The starting design is a 121-residue nanobody that sits against helix, strand and loop residues of its target, an IrrE N-terminal-like domain-containing protein from Gamaleyavirus.

Target sequence: MKLNTSPYPVQLEVVHDWSTFSKKYKKAKGIEPEDGSKGITSLLPNGSVLIYAKDNDPITLVHELNHFCIYTFGLIGLPINDESSEAYCYYMDSLLNQVLKYEP

Starting nanobody: QVQLVESGGGLVQAGGSLRLSCAASGFTSDIYWMRWYRQAPGKEREWVAAILNTSGTTYYADSVKGRFTISRDNAKNTVYLQMNSLKPEDTAVYYCNVLEVGGSLRLRDYWGQGTQVTVSA

In silico complex, binder last:
């Protein structure tokens, strides 16, 4: 599923099955993805990020989404520190809730 | 070794234009951002603009949006910053930066030496 990444500009898609992930990855990168992790986060040539989180496992999903959030803040010069911690935490909450939205 | 060489800085009157260049070499990653930062005296270094080497996707800080344009020439591995409608508050040392993006979005920064831009009233 494509996530709403507002207010930050980086596009994000999260997929929960290997077959869908490998197909999208190959279409974008022209090569097969490396086998067989529970979670993968990859920057695609078009500038979007593709996440694989097997079966939307909550621990895997949190892990991969943190890669995305850290990357996004780093790309646009947003610090990660005590003063920005609430912005980071709310952004992570927003992304996680979009994937798990029917289970508050 | 990653090498970043900035040029094009100088003195310009307010309302004028200037074009910065950064020649880049030595990257091992297929995907990386080329960026401009700036640092005014007594202030923290701030991000200005970014361009992705693959798609040419661009992002700008709000303070420069509509006035500055980042662009690239892949054949020369060069990034440019076209600065229009310059203001005295744009006075800073401008730094070229490369952000290499590895597996799991691991980030590695490389910095140039900086080029001075001075905008007189």
């Amino acid at each position: 599923m494509k996530l709403n990444t507002s207010p930050y500009p980086v596009q994000l898609e999260v997929v929960h099955d290997w077959s869908t992930f490998s197909k999208k990855y190959k279409k974008a990168k022209g090569i097969e993805p490396e086998d067989g992790s529970k979670g993968i986060t990859s920057l695609l040539p078009n500038g979007s990020v593709l996440i694989y989180a097997k079966d939307n496992d909550p621990i895997t999903l949190v892990h991969e989404l943190n890669h995305f959030c850290i990357y996004t803040f780093g790309l646009i010069g947003l610090p990660i520190n005590d003063e920005s911690s609430e912005a980071y935490c709310y952004y992570m909450d927003s992304l996680l809730n979009q994937v798990l939205k029917y289970e508050p | 070794q990653v090498q970043l060489v900035e040029s094009g800085g100088g003195l310009v009157q307010a309302g004028g234009s200037l074009r910065l260049s950064c020649a880049a070499s030595g990257f091992t990653s297929d995907i990386y951002w080329m960026r401009w930062y700036r640092q005014a005296p007594g202030k923290e270094r701030e991000w200005v603009a970014a361009i992705l080497n693959t798609s040419g996707t661009t992002y700008y800080a709000d303070s420069v949006k509509g006035r500055f344009t980042i662009s690239r020439d892949n054949a020369k591995n060069t990034v440019y910053l076209q600065m229009n409608s310059l203001k005295p508050e744009d006075t800073a040392v401008y730094y070229c930066n490369v952000l290499e993006v590895g597996g799991s979005l691991r980030l590695r920064d490389y910095w140039g030496q900086g080029t001075q831009v001075t905008v007189s009233a």

All structures and binding effects here are computed rather than measured.

The binder's CDR3 lays Leu99, Val101, Leu105 and Leu107 over a largely hydrophobic patch around target Leu43, Tyr71 and Leu75. From CDR1, Trp33 hydrogen-bonds to target Tyr71, and Arg35 to the backbone of target Gly74 and Leu75. CDR2 meets the target loops at Pro9 and Pro45, while framework Trp47 rests on target Ile76.

The CDR3 swap p.Glu100Leu strengthens predicted binding to the target. Neither glutamate nor leucine holds a steady target contact here, so the contacts do not explain the gain. This variant becomes the working design.

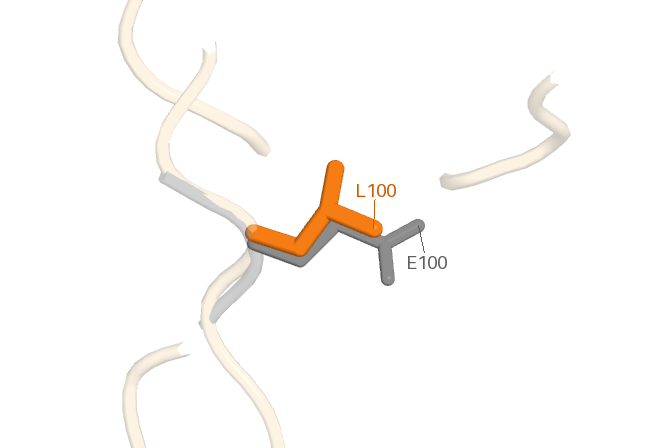
Binder swap p.Glu100Leu, with the old side chain gray and the new one orange; target residues, blue in close-ups, are too distant to be drawn here. The close-ups each come from a single predicted structure, whose polar contacts are dashed; the text goes by what most predictions agree on, which may be fewer bonds.

With p.Arg35Asn in CDR1, modelled engagement of the target wanes sharply. Arginine hydrogen-bonds to the backbone of target Gly74 and Leu75, and the variant has no reliable pose. Asparagine is probably too short to make the same bonds. Arg35 stays.

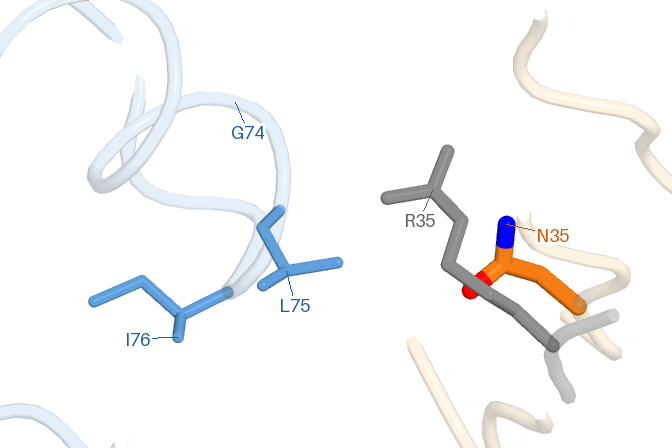
Binder swap p.Arg35Asn beside target Gly74, Leu75 and Ile76.

The variant combining p.Thr54Asp, p.Tyr59Lys and p.Ser104Tyr is predicted to perform far worse than the working design. Before the swaps, Thr54 hydrogen-bonds to the backbone of target Pro45, Tyr59 lies against target Pro9 and Leu75, and the Ser104 backbone bonds to target His67. The variant cannot be placed with confidence, and no single swap can be blamed. All three are dropped.

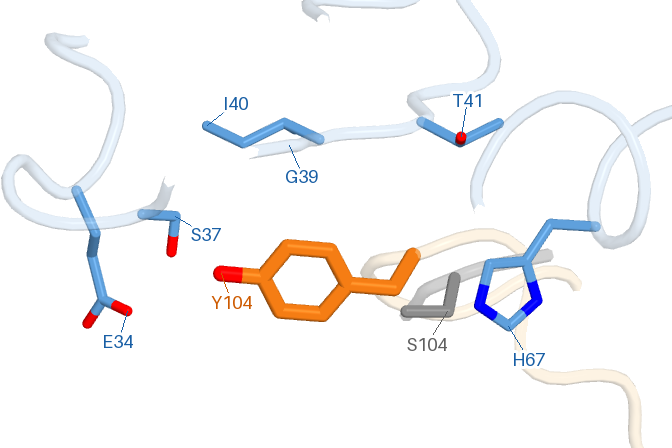
Binder swap p.Ser104Tyr among target residues including Ile40, Thr41 and His67.

With p.Leu99Pro, the binder underperforms the working design by a wide computed margin. Leu99 in CDR3 touches target Leu75, whereas the proline variant's position is uncertain. Proline may both remove that hydrophobic contact and distort the base of the loop, since it restricts the backbone and lacks an amide hydrogen. Leu99 stays.

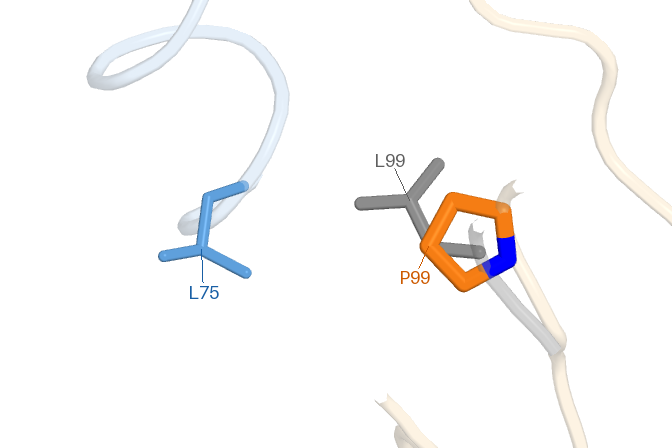
Binder swap p.Leu99Pro near target Leu75, with the variant overlaid on the earlier design's pose.

The CDR3 swap p.Val101Asp greatly weakens predicted binding. Valine nestles against target Leu43 and Tyr71, and no dependable pose emerges with aspartate. The likely cost is stripping water from a charged group to put it on a hydrophobic surface. The swap is discarded.

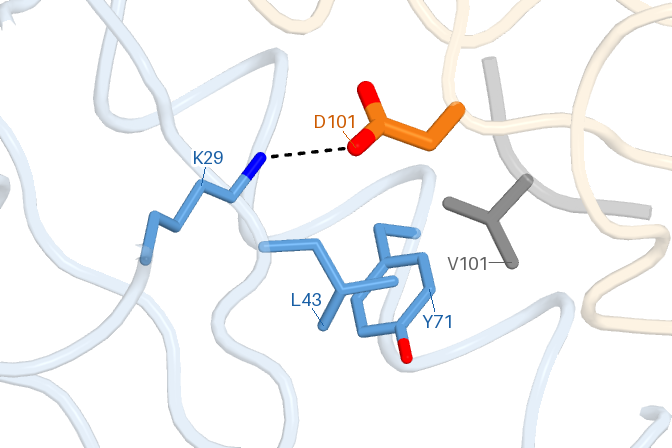
Binder swap p.Val101Asp with target Lys29, Leu43 and Tyr71.

With p.Leu52Ser, p.Val101Phe and p.Leu105Gln together, expected engagement falls steeply. Leu52 only grazes the target stretch from Leu44 to Gly47. Val101 and Leu105 both contact target Leu43 and Tyr71, with Leu105 also reaching target Thr41, Ser42 and Val49. The new contacts are unresolved. Extra bulk at 101 or polarity at 105 could spoil the fit, but the effects are not separated, and none of the swaps is kept.

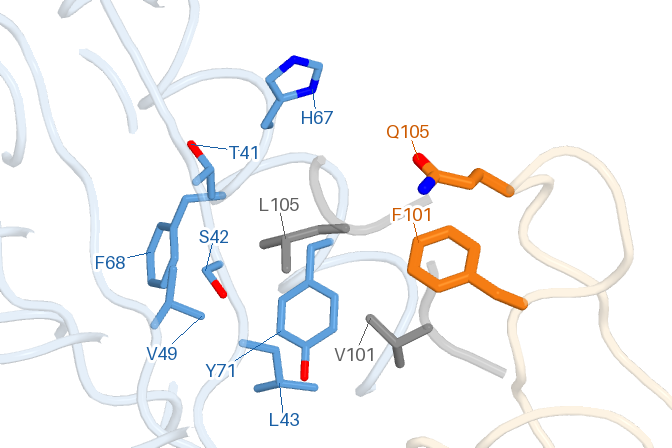
Binder swaps p.Leu105Gln and p.Val101Phe, overlaid on the earlier design's pose, near target Thr41, Leu43, Val49 and Tyr71.

Against the target, the p.Thr54Val variant is predicted to perform worse than the working design. Valine preserves this CDR2 position's contact with target Pro45 but loses the hydrogen bond to its backbone. Binder Leu105 also loses touch with target Ser42. Because valine and threonine are similar in shape, the missing hydroxyl is the likely cause. Thr54 stays.

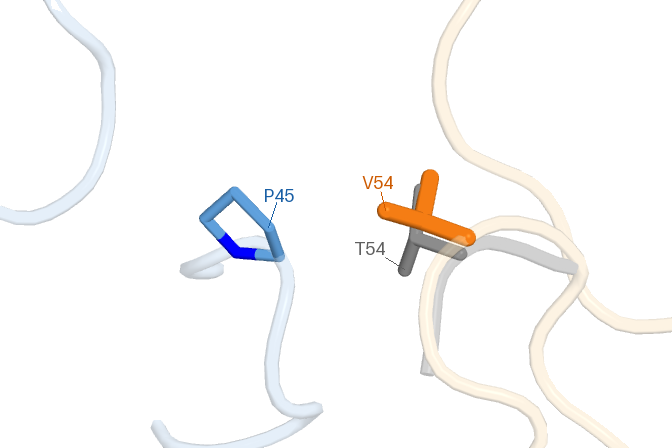
Binder swap p.Thr54Val next to target Pro45.

Carrying p.Ile31Ser, p.Ala50Met and p.Val101Lys, the binder falls far short of the working design in predicted binding. Ile31 lies against target Leu43, Ala50 brushes target Leu75, and Val101 meets target Leu43 and Tyr71. The variant finds no convincing placement. A charge at 101 is a plausible cause, as with aspartate, though the other swaps may contribute. The set is dropped.

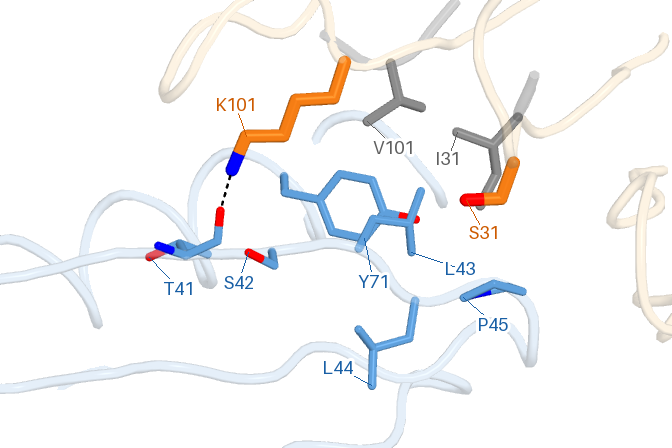
Binder swaps p.Ile31Ser and p.Val101Lys near target Leu43, Pro45 and Tyr71.

Together, p.Leu52Ile, p.Ser104Asp and p.Leu105Phe greatly weaken modelled binding. Leu52 is marginal to the interface, while Ser104 sits against target His67 and Leu105 fits between the target's strand residues and Tyr71. The variant's pose is too uncertain to read. Phenylalanine may crowd that space, or aspartate may be poorly accommodated next to it. The working design is unchanged.

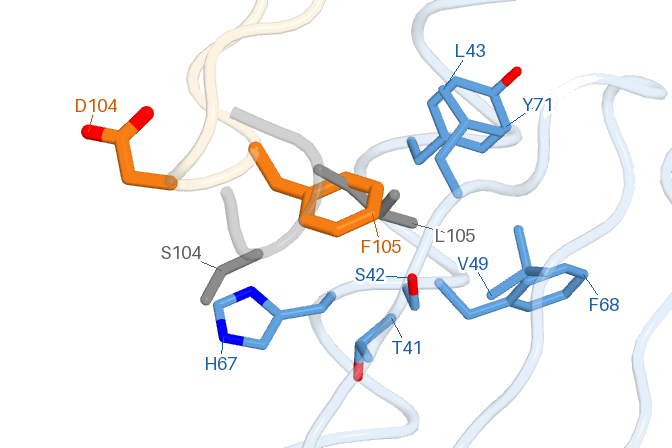
Binder swaps p.Leu105Phe and p.Ser104Asp near target Thr41, Leu43, Val49, His67 and Tyr71.

Predicted engagement by the p.Val101Thr variant drops sharply. Valine's contacts with target Leu43 and Tyr71 give way to no trustworthy pose. Threonine keeps the branched shape and merely trades a methyl for a hydroxyl, which suggests that even modest polarity is costly here. Val101 stays.

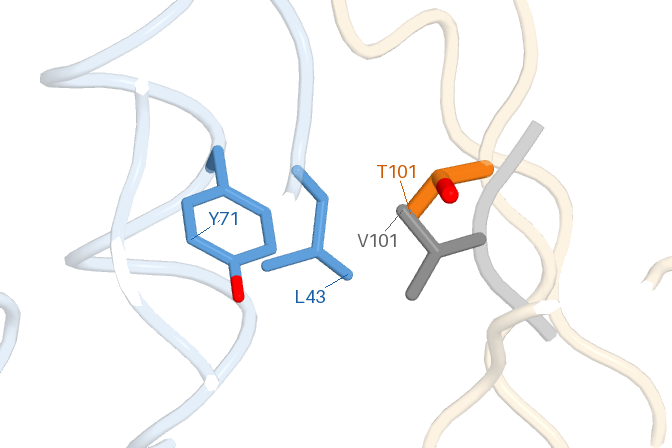
Binder swap p.Val101Thr beside target Leu43 and Tyr71.

The p.Ser55Gly variant is computed to perform about on par with the working design. Serine in CDR2 rests on target Asn46, while glycine only skims target Pro45. The serine side chain seems to contribute little, but with no clear gain the swap is not adopted.

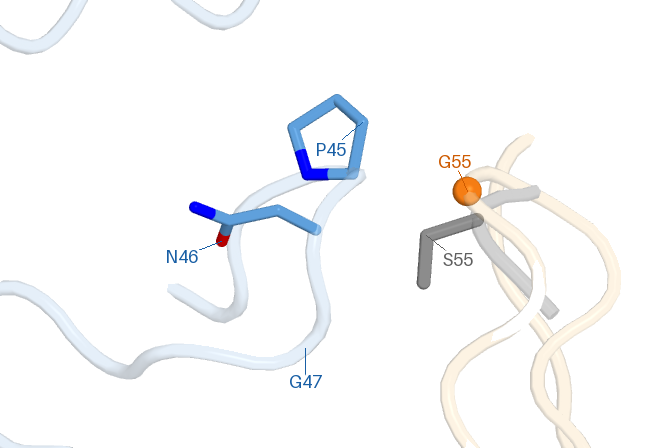
Binder swap p.Ser55Gly with target Pro45, Asn46 and Gly47.

With p.Ala50Tyr in CDR2, the binder is expected to underperform the working design badly. Tyrosine makes fuller contact with target Leu75 than alanine does. However, binder Tyr59 leaves that leucine while gaining a hydrogen bond to the backbone of target Pro9. Binder Trp47 also loses target Ile76, and binder Thr57 loses its bond to the backbone of target Asn46. The large ring appears to displace its neighbours, and Ala50 stays.

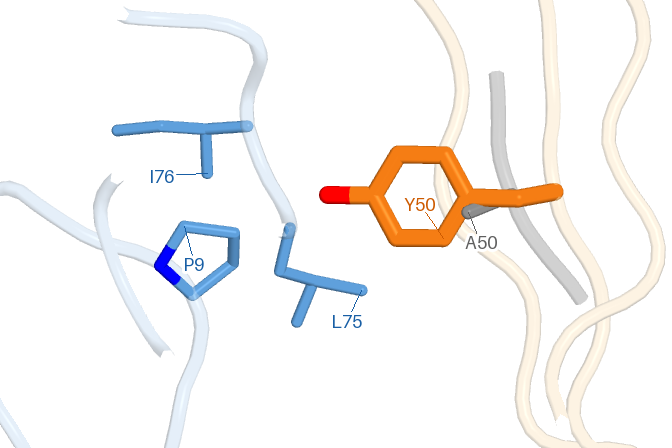
Binder swap p.Ala50Tyr near target Pro9, Leu75 and Ile76.

The CDR3 swap p.Leu107Met strengthens predicted binding. Leucine touches target Tyr71 and Gly74. Methionine keeps both and adds target Ile70, although binder Leu105 loses target Ser42. The longer, flexible, nonpolar chain probably follows the helix surface more closely. Met107 joins Leu100 in the working design.

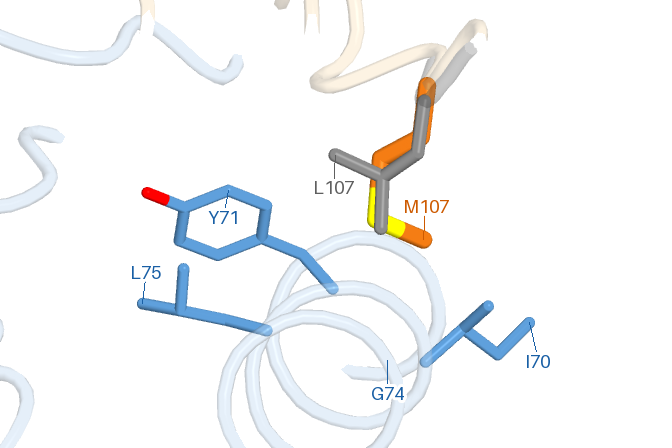
Binder swap p.Leu107Met beside target Ile70, Tyr71, Gly74 and Leu75.

With p.Ile31Phe, p.Thr54Ser and p.Met107Gln, computed engagement wanes severely. Phe31 adds target Lys29 and Leu44 to isoleucine's contacts with Leu43 and Pro45, and Ser54 retains the bond to target Pro45. Gln107 hydrogen-bonds to the backbone of target Tyr71 but gives up Ile70 and Gly74, while binder Trp47 loses target Gly77. Reduced nonpolar cover on the helix may matter, though no swap is isolated. None is carried forward.

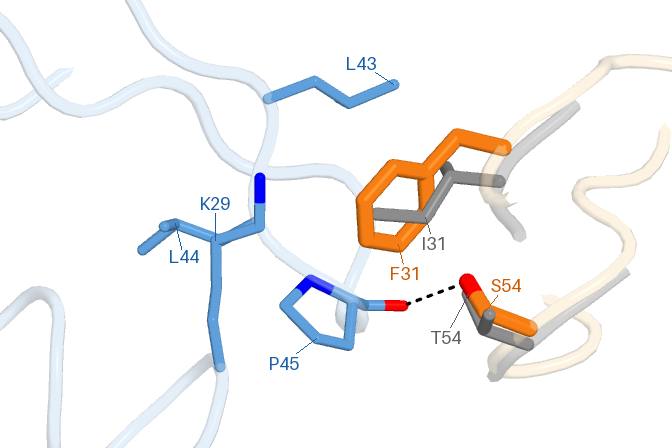
Binder swaps p.Ile31Phe and p.Thr54Ser with target Lys29, Leu43, Leu44 and Pro45.

The p.Trp33Val variant is predicted to perform far worse than the working design. Valine still touches target Leu75 but cannot make tryptophan's hydrogen bond to target Tyr71. Binder Ile31 loses target Pro45, and binder Arg35 and Thr57 lose their bonds to the target backbone at Leu75 and Asn46, respectively. The indole therefore seems to help seat the surrounding interface too. Trp33 stays.

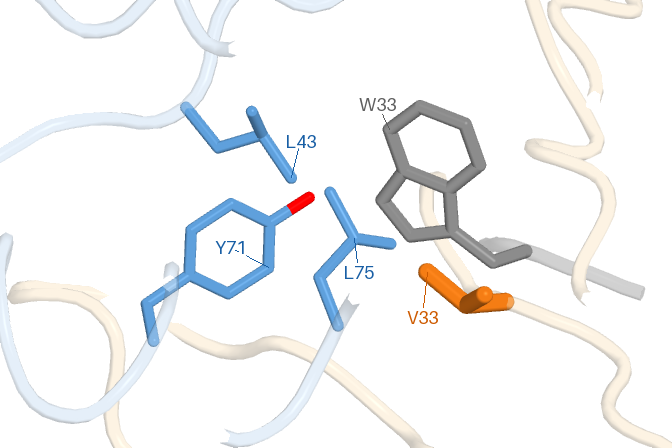
Binder swap p.Trp33Val near target Leu43, Tyr71 and Leu75.

With p.Ile31Asp, p.Gly56Asp and p.Asp109Asn, the binder outperforms the working design in predicted binding. Asp31 keeps isoleucine's contact with target Leu43, gives up Pro45 and forms a salt bridge with target Lys29. Binder Ser55 no longer rests on target Asn46. Positions 56 and 109 have no steady target contact before or after. The charge pair is a plausible source of the gain, but the credit belongs to the set, and all three swaps are kept.

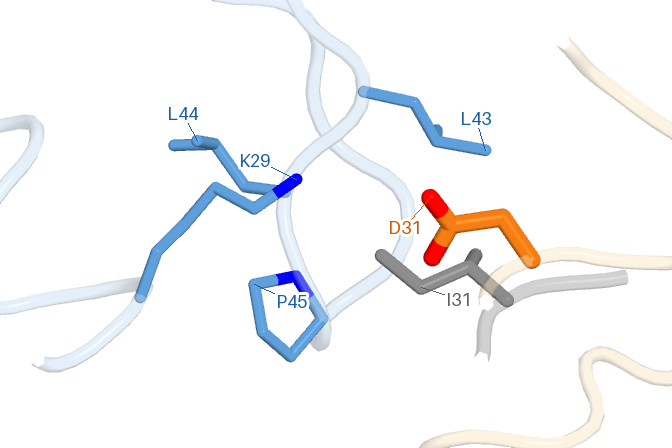
Binder swap p.Ile31Asp with target Lys29, Leu43, Leu44 and Pro45.

The best design overall carries p.Ile31Asp, p.Gly56Asp, p.Glu100Leu, p.Leu107Met and p.Asp109Asn. It is predicted to bind far better than the start, with a confidently modelled interface.

Final nanobody: QVQLVESGGGLVQAGGSLRLSCAASGFTSDDYWMRWYRQAPGKEREWVAAILNTSDTTYYADSVKGRFTISRDNAKNTVYLQMNSLKPEDTAVYYCNVLLVGGSLRMRNYWGQGTQVTVSA

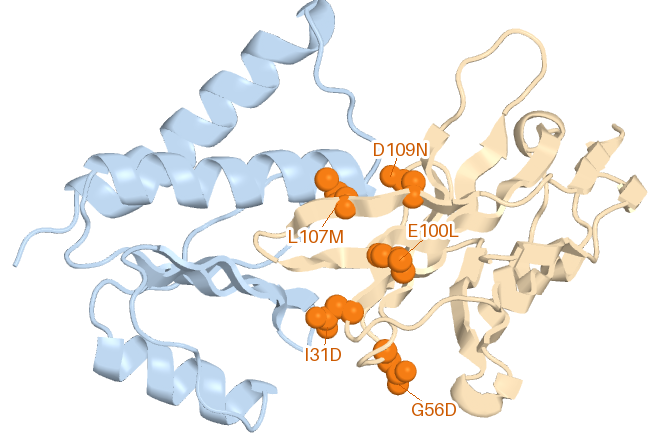
The whole final complex, with the target pale blue, the binder pale orange and side chains that differ from the start as orange spheres.

For this target, the predictions favor nonpolar cover over Leu43, Tyr71 and Leu75. In the binder, that means leucine at 99, a compact hydrophobic valine at 101, and methionine at 107 reaching target Ile70. Leucine also appears to suit 105, although it is only changed alongside other positions.

Around that patch, they favor hydrogen bonds from binder Trp33 to target Tyr71, from the long Arg35 to the target's helix backbone, and from a hydroxyl at 54 to the backbone of target Pro45. Aspartate at binder 31, facing target Lys29, is supported as part of a combination, and Leu100 helps for reasons the contacts do not show. The predictions argue against charge or polarity at binder 101, proline at 99, a bulky ring at 50, and swaps that remove the hydrogen bonds at 33, 35 or 54.